# A helical minibinder against an ArsR-type protein

The surface covered by this binder is a largely hydrophobic stretch with charged residues along its edges. It is formed by helices near the start of the target's chain, together with a later helix and the residues just beyond it. The target is an HTH arsR-type domain-containing protein from Caldisericota, and the binder has 65 residues in three helices.

Target sequence: MKEAKEVFNVLSSELSIRILRLVVGRGEPVCVCEFATALERPSYEISKSLKQLRKISFLCSKRRGKYNYYSVQKINDAAKAVVFDVVAKLKDEIFKEDLNRFVKEVCSVKKR

Starting binder sequence: GEEEEEEIIEILEEMARALRGLEMVPRFSEETRRRIAEAMRRLREKFYRENPELYEEAMRRIEEQ

A model of the two together, with the target as the first chain:
């Protein structure tokens, strides 16, 4: 399976897991700068992780104006779908904190 | 052949490194690390079923590191 090692690399990456959980918890597309604000990580690290997540088809991107927005993609591979479901159900406080930070720092600013 | 065998061994070695690296993610709870590790092990078992003759050699090589 050609994607197996890339899936393992994603699963061992704190940042990649936090990106996935945030998108799942958010329920709407997110761009790089919004990830960077919510996760408190530099945009270049976010972009690198998003590239890996697109490569394994966990996320897709769509351009909206000046920015690319990332959302969950339908997963047709049964083994990858099981992996994604495990990540989607993780409940650590860091994932809750990330989503809260998104709401407070990103959504509040945009709604002004 | 030898090239395909070496590629599979490298993939299995990367999987082993990823499992060890997961143990070192301090922000995740032990429950989260356990759930992710279990998902990784199940995915790895799928690949073992696809390459059973190489499994013992790959595991022996990984243990020697």
């Amino acid at each position: 399976m050609k994607e197996a090692k890339e899936v393992f690399n994603v699963l061992s990456s704190e940042l990649s897991i936090r990106i996935l959980r945030l998108v799942v918890g958010r329920g709407e597309p997110v761009c790089v700068c919004e990830f960077a604000t919510a996760l408190e990580r530099p945009s270049y690290e976010i972009s690198k992780s998003l590239k890996q997540l697109r490569k394994i088809s966990f996320l897709c991107s769509k351009r909206r104006g000046k920015y690319n927005y990332y959302s969950v993609q339908k997963i047709n591979d049964a083994a990858k779908a099981v992996v994604f479901d495990v990540v989607a159900k993780l409940k650590d406080e860091i994932f809750k904190e990330d989503l809260n930070r998104f709401v407070k720092e990103v959504c509040s600013v945009k709604k002004r | 052949g030898e090239e395909e065998e070496e590629e599979i061994i490298e993939i299995l070695e990367e999987m082993a490194r990823a499992l060890r690296g997961l143990e070192m993610v301090p922000r995740f709870s032990e429950e989260t690390r356990r759930r992710i590790a279990e998902a990784m092990r199940r995915l790895r078992e799928k690949f073992y079923r696809e390459n059973p003759e190489l499994y013992e050699e790959a595991m022996r090589r990984i243990e020697e590191q």

The binder's first helix lies against the target's K5 and F8. The loop that follows reaches the target's E14, I17, D92 and F95, and the second helix runs back from the target's L90 to its A79 and M1.

All the structures here are computed, and every effect on binding is estimated from those models, not measured. Each step makes one or more substitutions in the running best, initially the starting binder, and is compared with it.

## The face of the second helix

What happens with K46M, late in the binder's second helix? Predicted binding is stronger. The lysine touches only the target's A79, while methionine lies across A78, A79 and V82. A flexible, uncharged side chain probably suits these small nonpolar residues better than one ending in a charge. Other contacts shift too, with the binder's L43 reaching the target's A79 and its F47 reaching F8. K46M is carried forward.

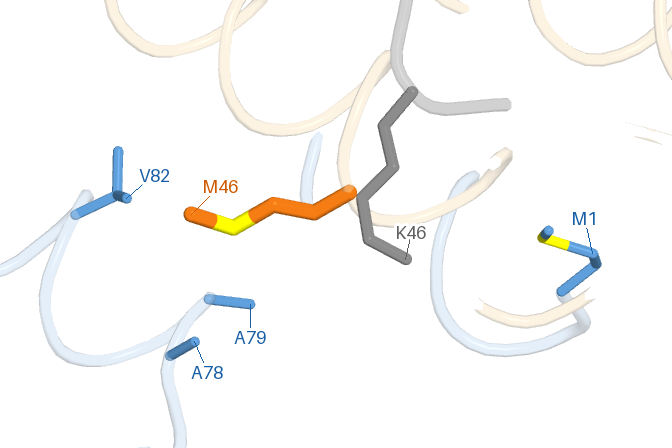
K46M beside the target's M1, A78, A79 and V82, with the old side chain in gray, the new one in orange and target residues in blue. These views use one predicted model apiece and draw its polar contacts as dashes; the text follows the consensus of the predictions, so the two can differ.

How does M40L fare in the middle of the same helix? It is computed to be unfavorable. Methionine touches the target's F8, L11 and S12, whereas leucine loses S12, and the binder's I36 also slips off the target's I17. Both residues are hydrophobic, so the likely difference is methionine's longer, unbranched shape. M40 stays.

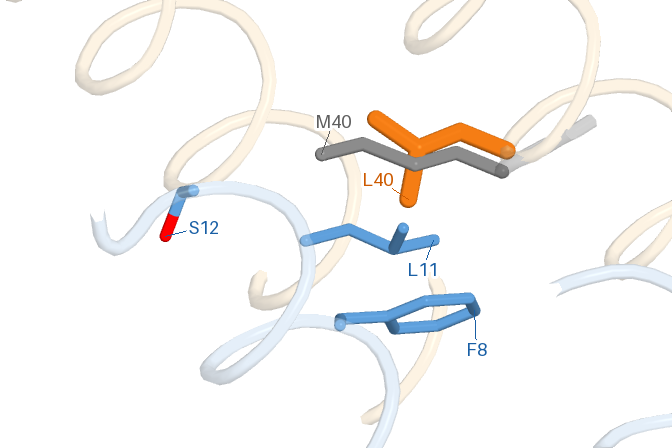
M40L with the target's F8, L11 and S12.

What about I36L+A39V+L54F, spanning the second and third helices? The set is predicted to be harmless but no improvement, and is not kept. Valine at 39 adds the target's L11, V82 and V83 to the V86 that alanine touches. Leucine at 36 holds the target's I17 but gives up L11, and neither residue at 54 makes steady contact. A broader set of contacts does not guarantee a better design.

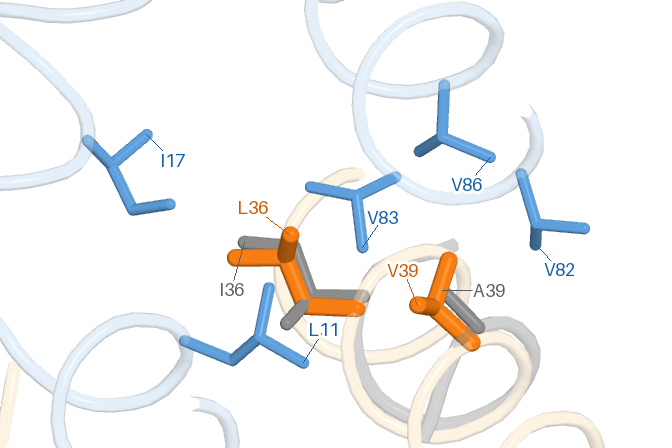
A39V and I36L with the target's L11, I17, V82, V83 and V86.

## The loop and the helix beyond it

What does F28S do in the loop between the binder's first two helices? Predicted binding is much weaker, and the binder can no longer be placed reliably on the target. The phenylalanine rests against the target's E14, I17 and F95. Its ring probably anchors the loop, a job that a small polar serine cannot do. F28 is retained.

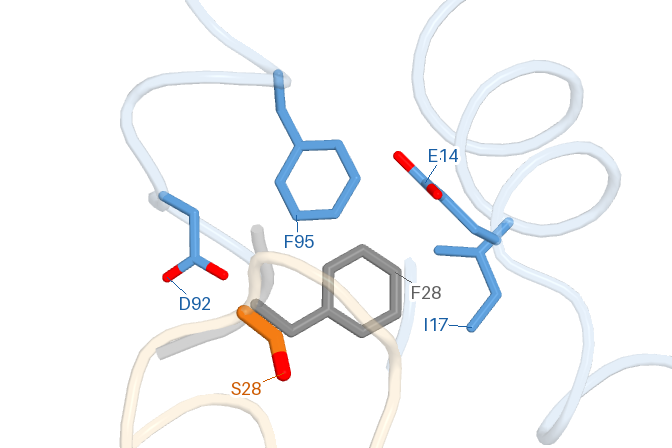
F28S with the target's E14, I17, D92 and F95.

How does R27P+I36V+F47H work out, in the loop and second helix? It is predicted to be very harmful and is dropped. Proline at 27 touches the target's E14 where arginine touches I94. Valine at 36 keeps the target's L11 but loses I17, and histidine at 47 keeps M1 and A4 but loses F8. Thinner hydrophobic packing or a stiffened loop could be responsible, and the effects cannot be separated.

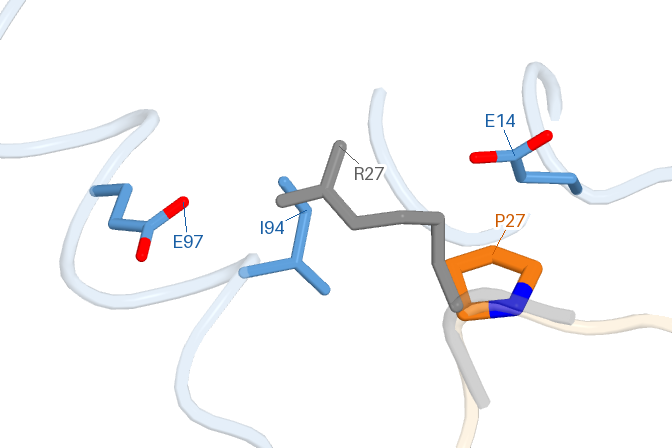
R27P with the target's E14, I94 and E97.

What follows from L43G, in the second helix? The substitution is computed to be highly unfavorable. Leucine sits between the target's F8, A79 and V82, while glycine makes no lasting contact, and the binder's M46 and F47 lose some packing as well. Glycine likely leaves a cavity and may also loosen the helix. L43 stays.

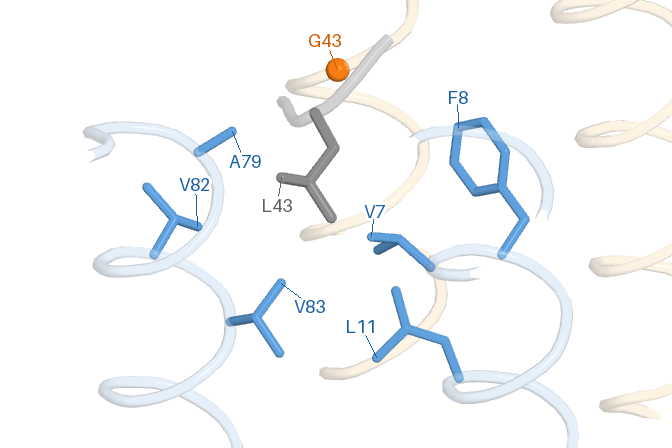
L43G with the target's V7, F8, L11, A79, V82 and V83.

## The edges of the interface

What is the effect of I11R in the binder's first helix? Predicted binding is weaker. Isoleucine lies against the target's M1 and F8. Arginine instead touches A4 and forms a hydrogen bond to the backbone of M1. That exposed bond apparently does not repay the lost nonpolar packing on F8, and the running best keeps I11.

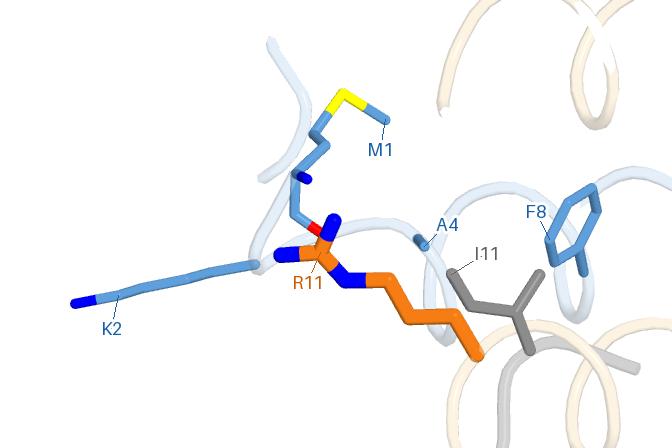
I11R with the target's M1, K2, A4 and F8.

And T32N, near the start of the second helix? It is predicted to do considerable harm and is set aside. Both side chains touch the target's L90 and form a hydrogen bond to D92. Elsewhere, the binder's I36 trades the target's I17 for L90, and its M46 loses V82. These modest shifts do not explain so large a drop.

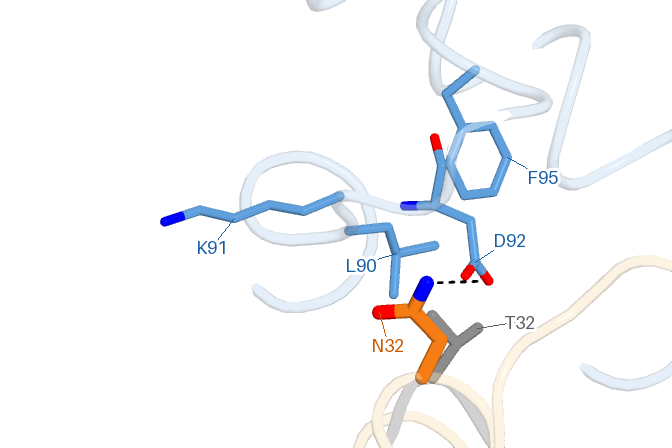
T32N with the target's L90, K91, D92 and F95.

Where does V25M, in the loop, leave the design? Its predicted binding is weaker, so V25 remains. Valine rests on the target's E14, while methionine moves over to S12 and S13, which may be poor partners for a long nonpolar chain. The loss comes despite new contacts, including a salt bridge between the binder's R42 and the target's D85.

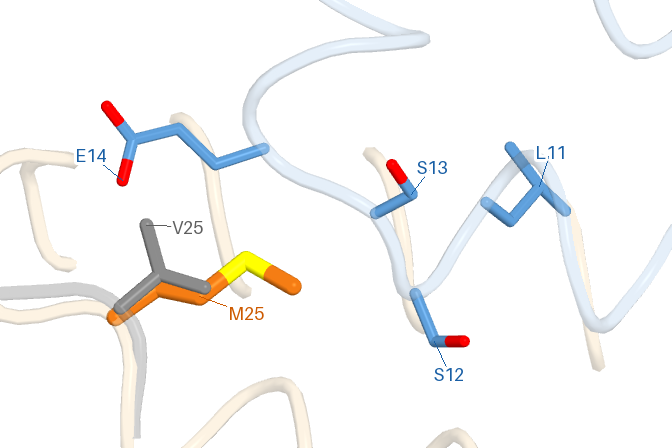
V25M with the target's L11, S12, S13 and E14.

Does E7Q, early in the first helix, make a difference? Predicted binding is essentially unchanged, and the substitution is not adopted. Glutamate only grazes the target's M1, and glutamine has no consistent contact. This peripheral charge seems to contribute little.

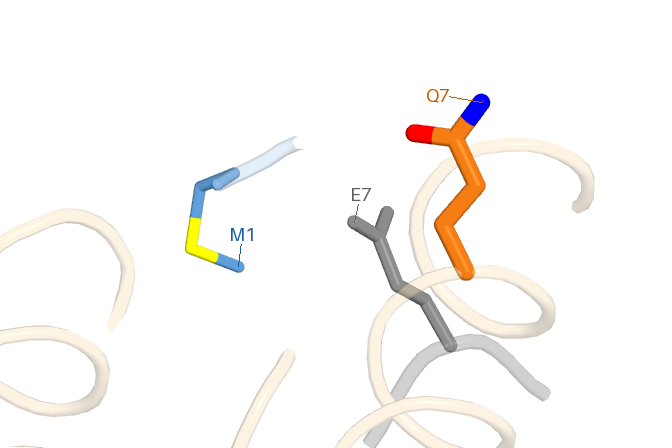
E7Q near the target's M1.

## Around the target's F8 and L11

What comes of A18H+M40L+L43F, across the first two helices? The combination is computed to be strongly unfavorable and is discarded. Histidine at 18 keeps alanine's contact with the target's F8, adds N9 and forms a hydrogen bond to S12, which leucine at 40 no longer reaches. Phenylalanine at 43 gives up the target's V82 but spreads onto A4, V7, K80 and V83. The binder's I36 comes off the target's L11 and its F47 off F8, suggesting that the bulkier residues displace existing packing.

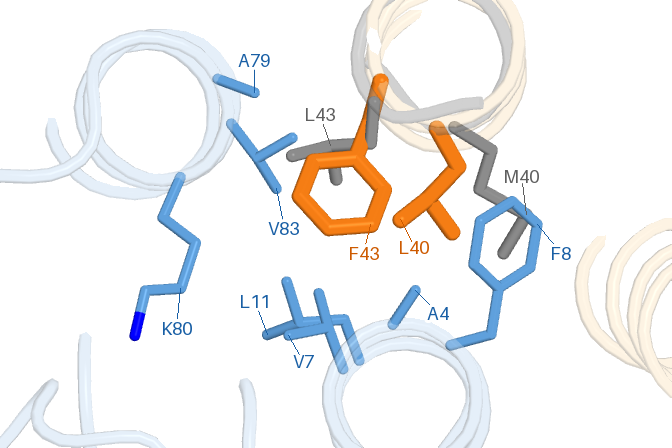
L43F and M40L with the target's A4, V7, F8, L11, A79, K80 and V83.

What if the set is E7D+M40L+L43F instead? Predicted binding is again weaker than that of the running best, though less drastically, and this set is also dropped. Aspartate at 7 settles against the target's M1, and positions 40 and 43 make the same contacts as in the previous step. M40L is computed to be unfavorable alone, so it may account for the loss. The milder result hints that H18 is costly, although the two sets also differ at position 7.

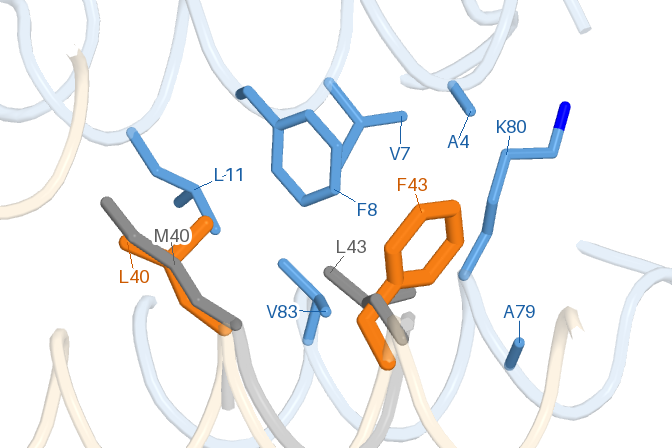
L43F and M40L, from the variant with E7D, beside the target's A4, V7, F8, L11, A79, K80 and V83.

How does I36A perform in the second helix? It is predicted to be harmful. Isoleucine packs against the target's L11 and I17, whereas alanine only brushes L11 and V86. The site appears to need a nonpolar side chain long enough to reach I17, and I36A is not kept.

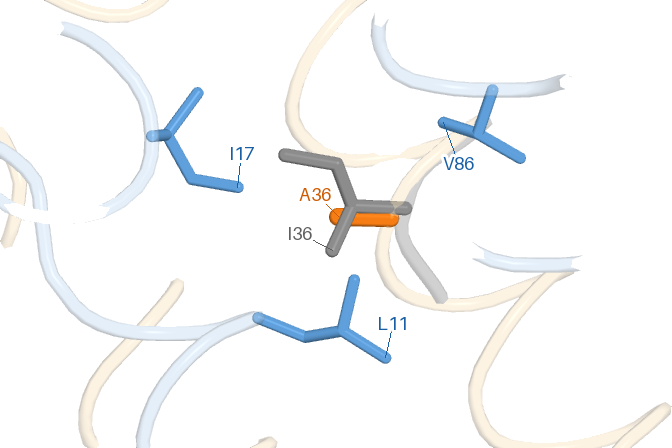
I36A with the target's L11, I17 and V86.

What does M15Y bring to the first helix? It is computed to be favorable and joins K46M in the running best. Methionine and tyrosine both lie against the target's F8, so no new partner explains the gain, though one aromatic ring may simply fit well against another. The binder's M46 also loses the target's V82, suggesting that this particular contact is dispensable.

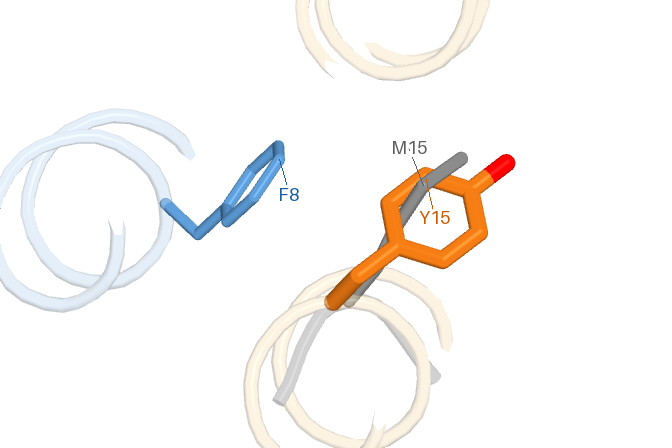
M15Y with the target's F8.

## The second helix and its neighbors

How does the design respond to A18E+R42K+L43K, in the first two helices? Predicted binding is far weaker, with no trustworthy model of the complex, and the set is abandoned. Beforehand, the binder's A18 touches the target's F8, its R42 touches V82, and its L43 touches F8, A79 and V82. Placing charges at 18 and 43, against nonpolar surface, is a plausible cause, but no substitution is tested alone.

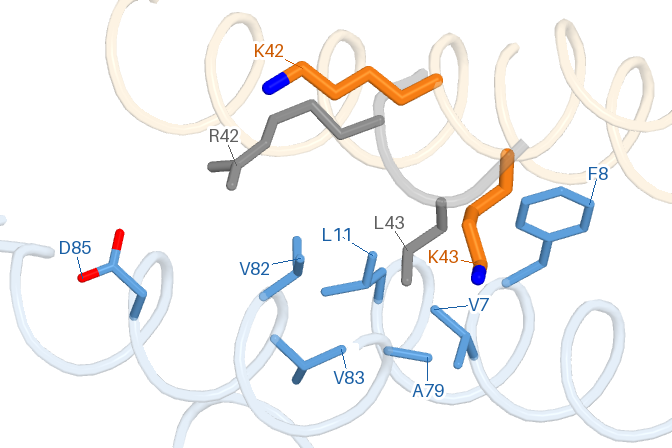
L43K and R42K with the target's V7, F8, L11, A79, V82, V83 and D85.

What about L43I, at the same site in the second helix? It is predicted to be harmless, with no clear gain, so leucine stays. Isoleucine holds the target's F8 and A79 and loses V82. Similar size and hydrophobicity seem to matter more here than exact branching.

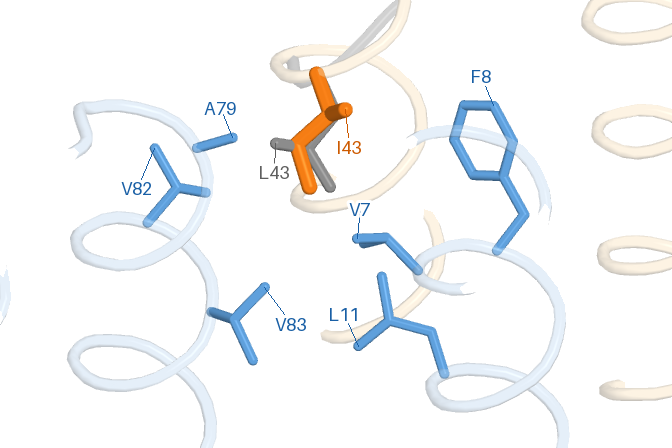
L43I with the target's V7, F8, L11, A79, V82 and V83.

What results from F28K+R35W+M46I, in the loop and second helix? The trio is computed to be severely unfavorable, leaves the binder's placement uncertain, and is not retained. It replaces the ring lying on the target's E14, I17 and F95, the arginine on L90, and the methionine on A78 and A79. Given the F28S result, losing the ring may be enough, which leaves the other two substitutions unjudged.

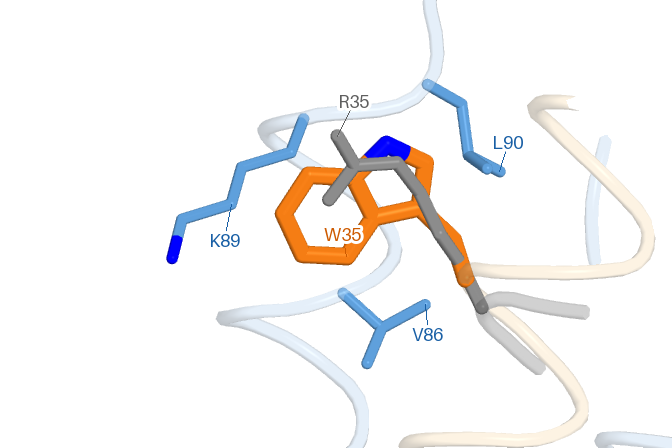
R35W with the target's V86, K89 and L90.

How does I36L+R42Q+R44N fare, all within the second helix? The set is predicted to be helpful and is carried forward. Leucine at 36 keeps the target's I17 and exchanges L11 for V86. Glutamine at 42 only skims the target's V82, where arginine packs, and position 44 stays marginal to F8. Better leucine packing or the removal of two positive charges could contribute. Since I36L also appears in an earlier set with no net effect, it cannot be given the credit alone.

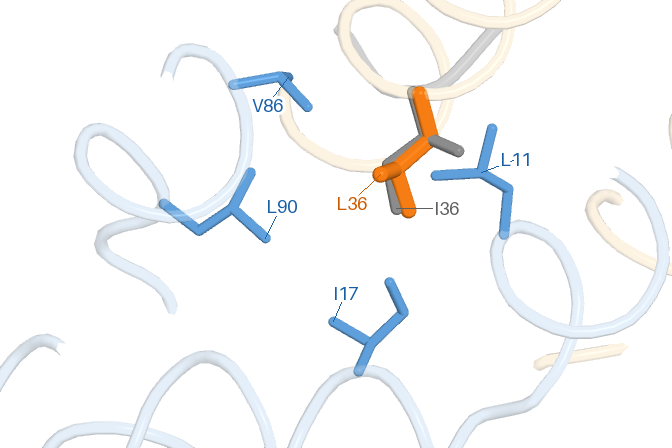
I36L with the target's L11, I17, V86 and L90.

## What this target wants

The best design overall carries M15Y+I36L+R42Q+R44N+K46M. Its predicted binding is much stronger than that of the starting binder, and its interface is modelled with confidence.

Final binder sequence: GEEEEEEIIEILEEYARALRGLEMVPRFSEETRRRLAEAMRQLNEMFYRENPELYEEAMRRIEEQ

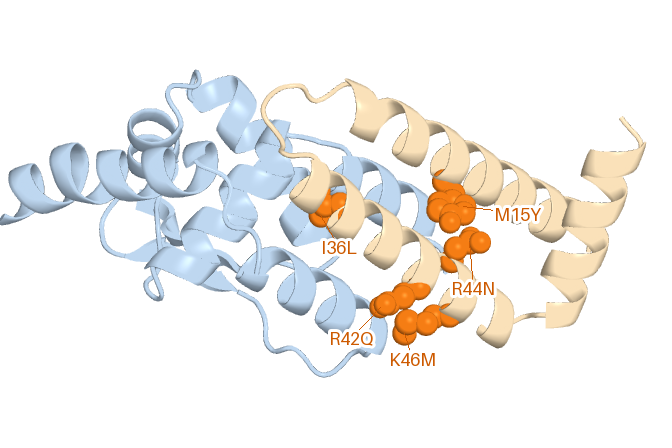
The whole final complex, with the target in pale blue, the binder in pale orange and the side chains that differ from the start as orange spheres.

The predictions favor a well-fitted hydrophobic face around the target's F8 and L11. On the binder, that means a nonpolar residue such as isoleucine at 11, tyrosine at 15, methionine at 40, and leucine or isoleucine at 43. Methionine at 46 suits the target's A78 and A79, while position 36 does best with leucine or isoleucine reaching its I17.

At the other end, the models favor keeping the binder's F28 against the target's I17 and F95, V25 beside its E14, and T32 hydrogen bonded to its D92. The binder's positions 7 and 54 look more tolerant, and the neutral residues at 42 and 44 are supported only as part of a set.

The predictions argue against removing the ring at 28, shrinking 36 or 43, and placing charges on the nonpolar face. They also caution against adding bulk merely to touch more of the target, since several variants make new contacts and still have weaker predicted binding.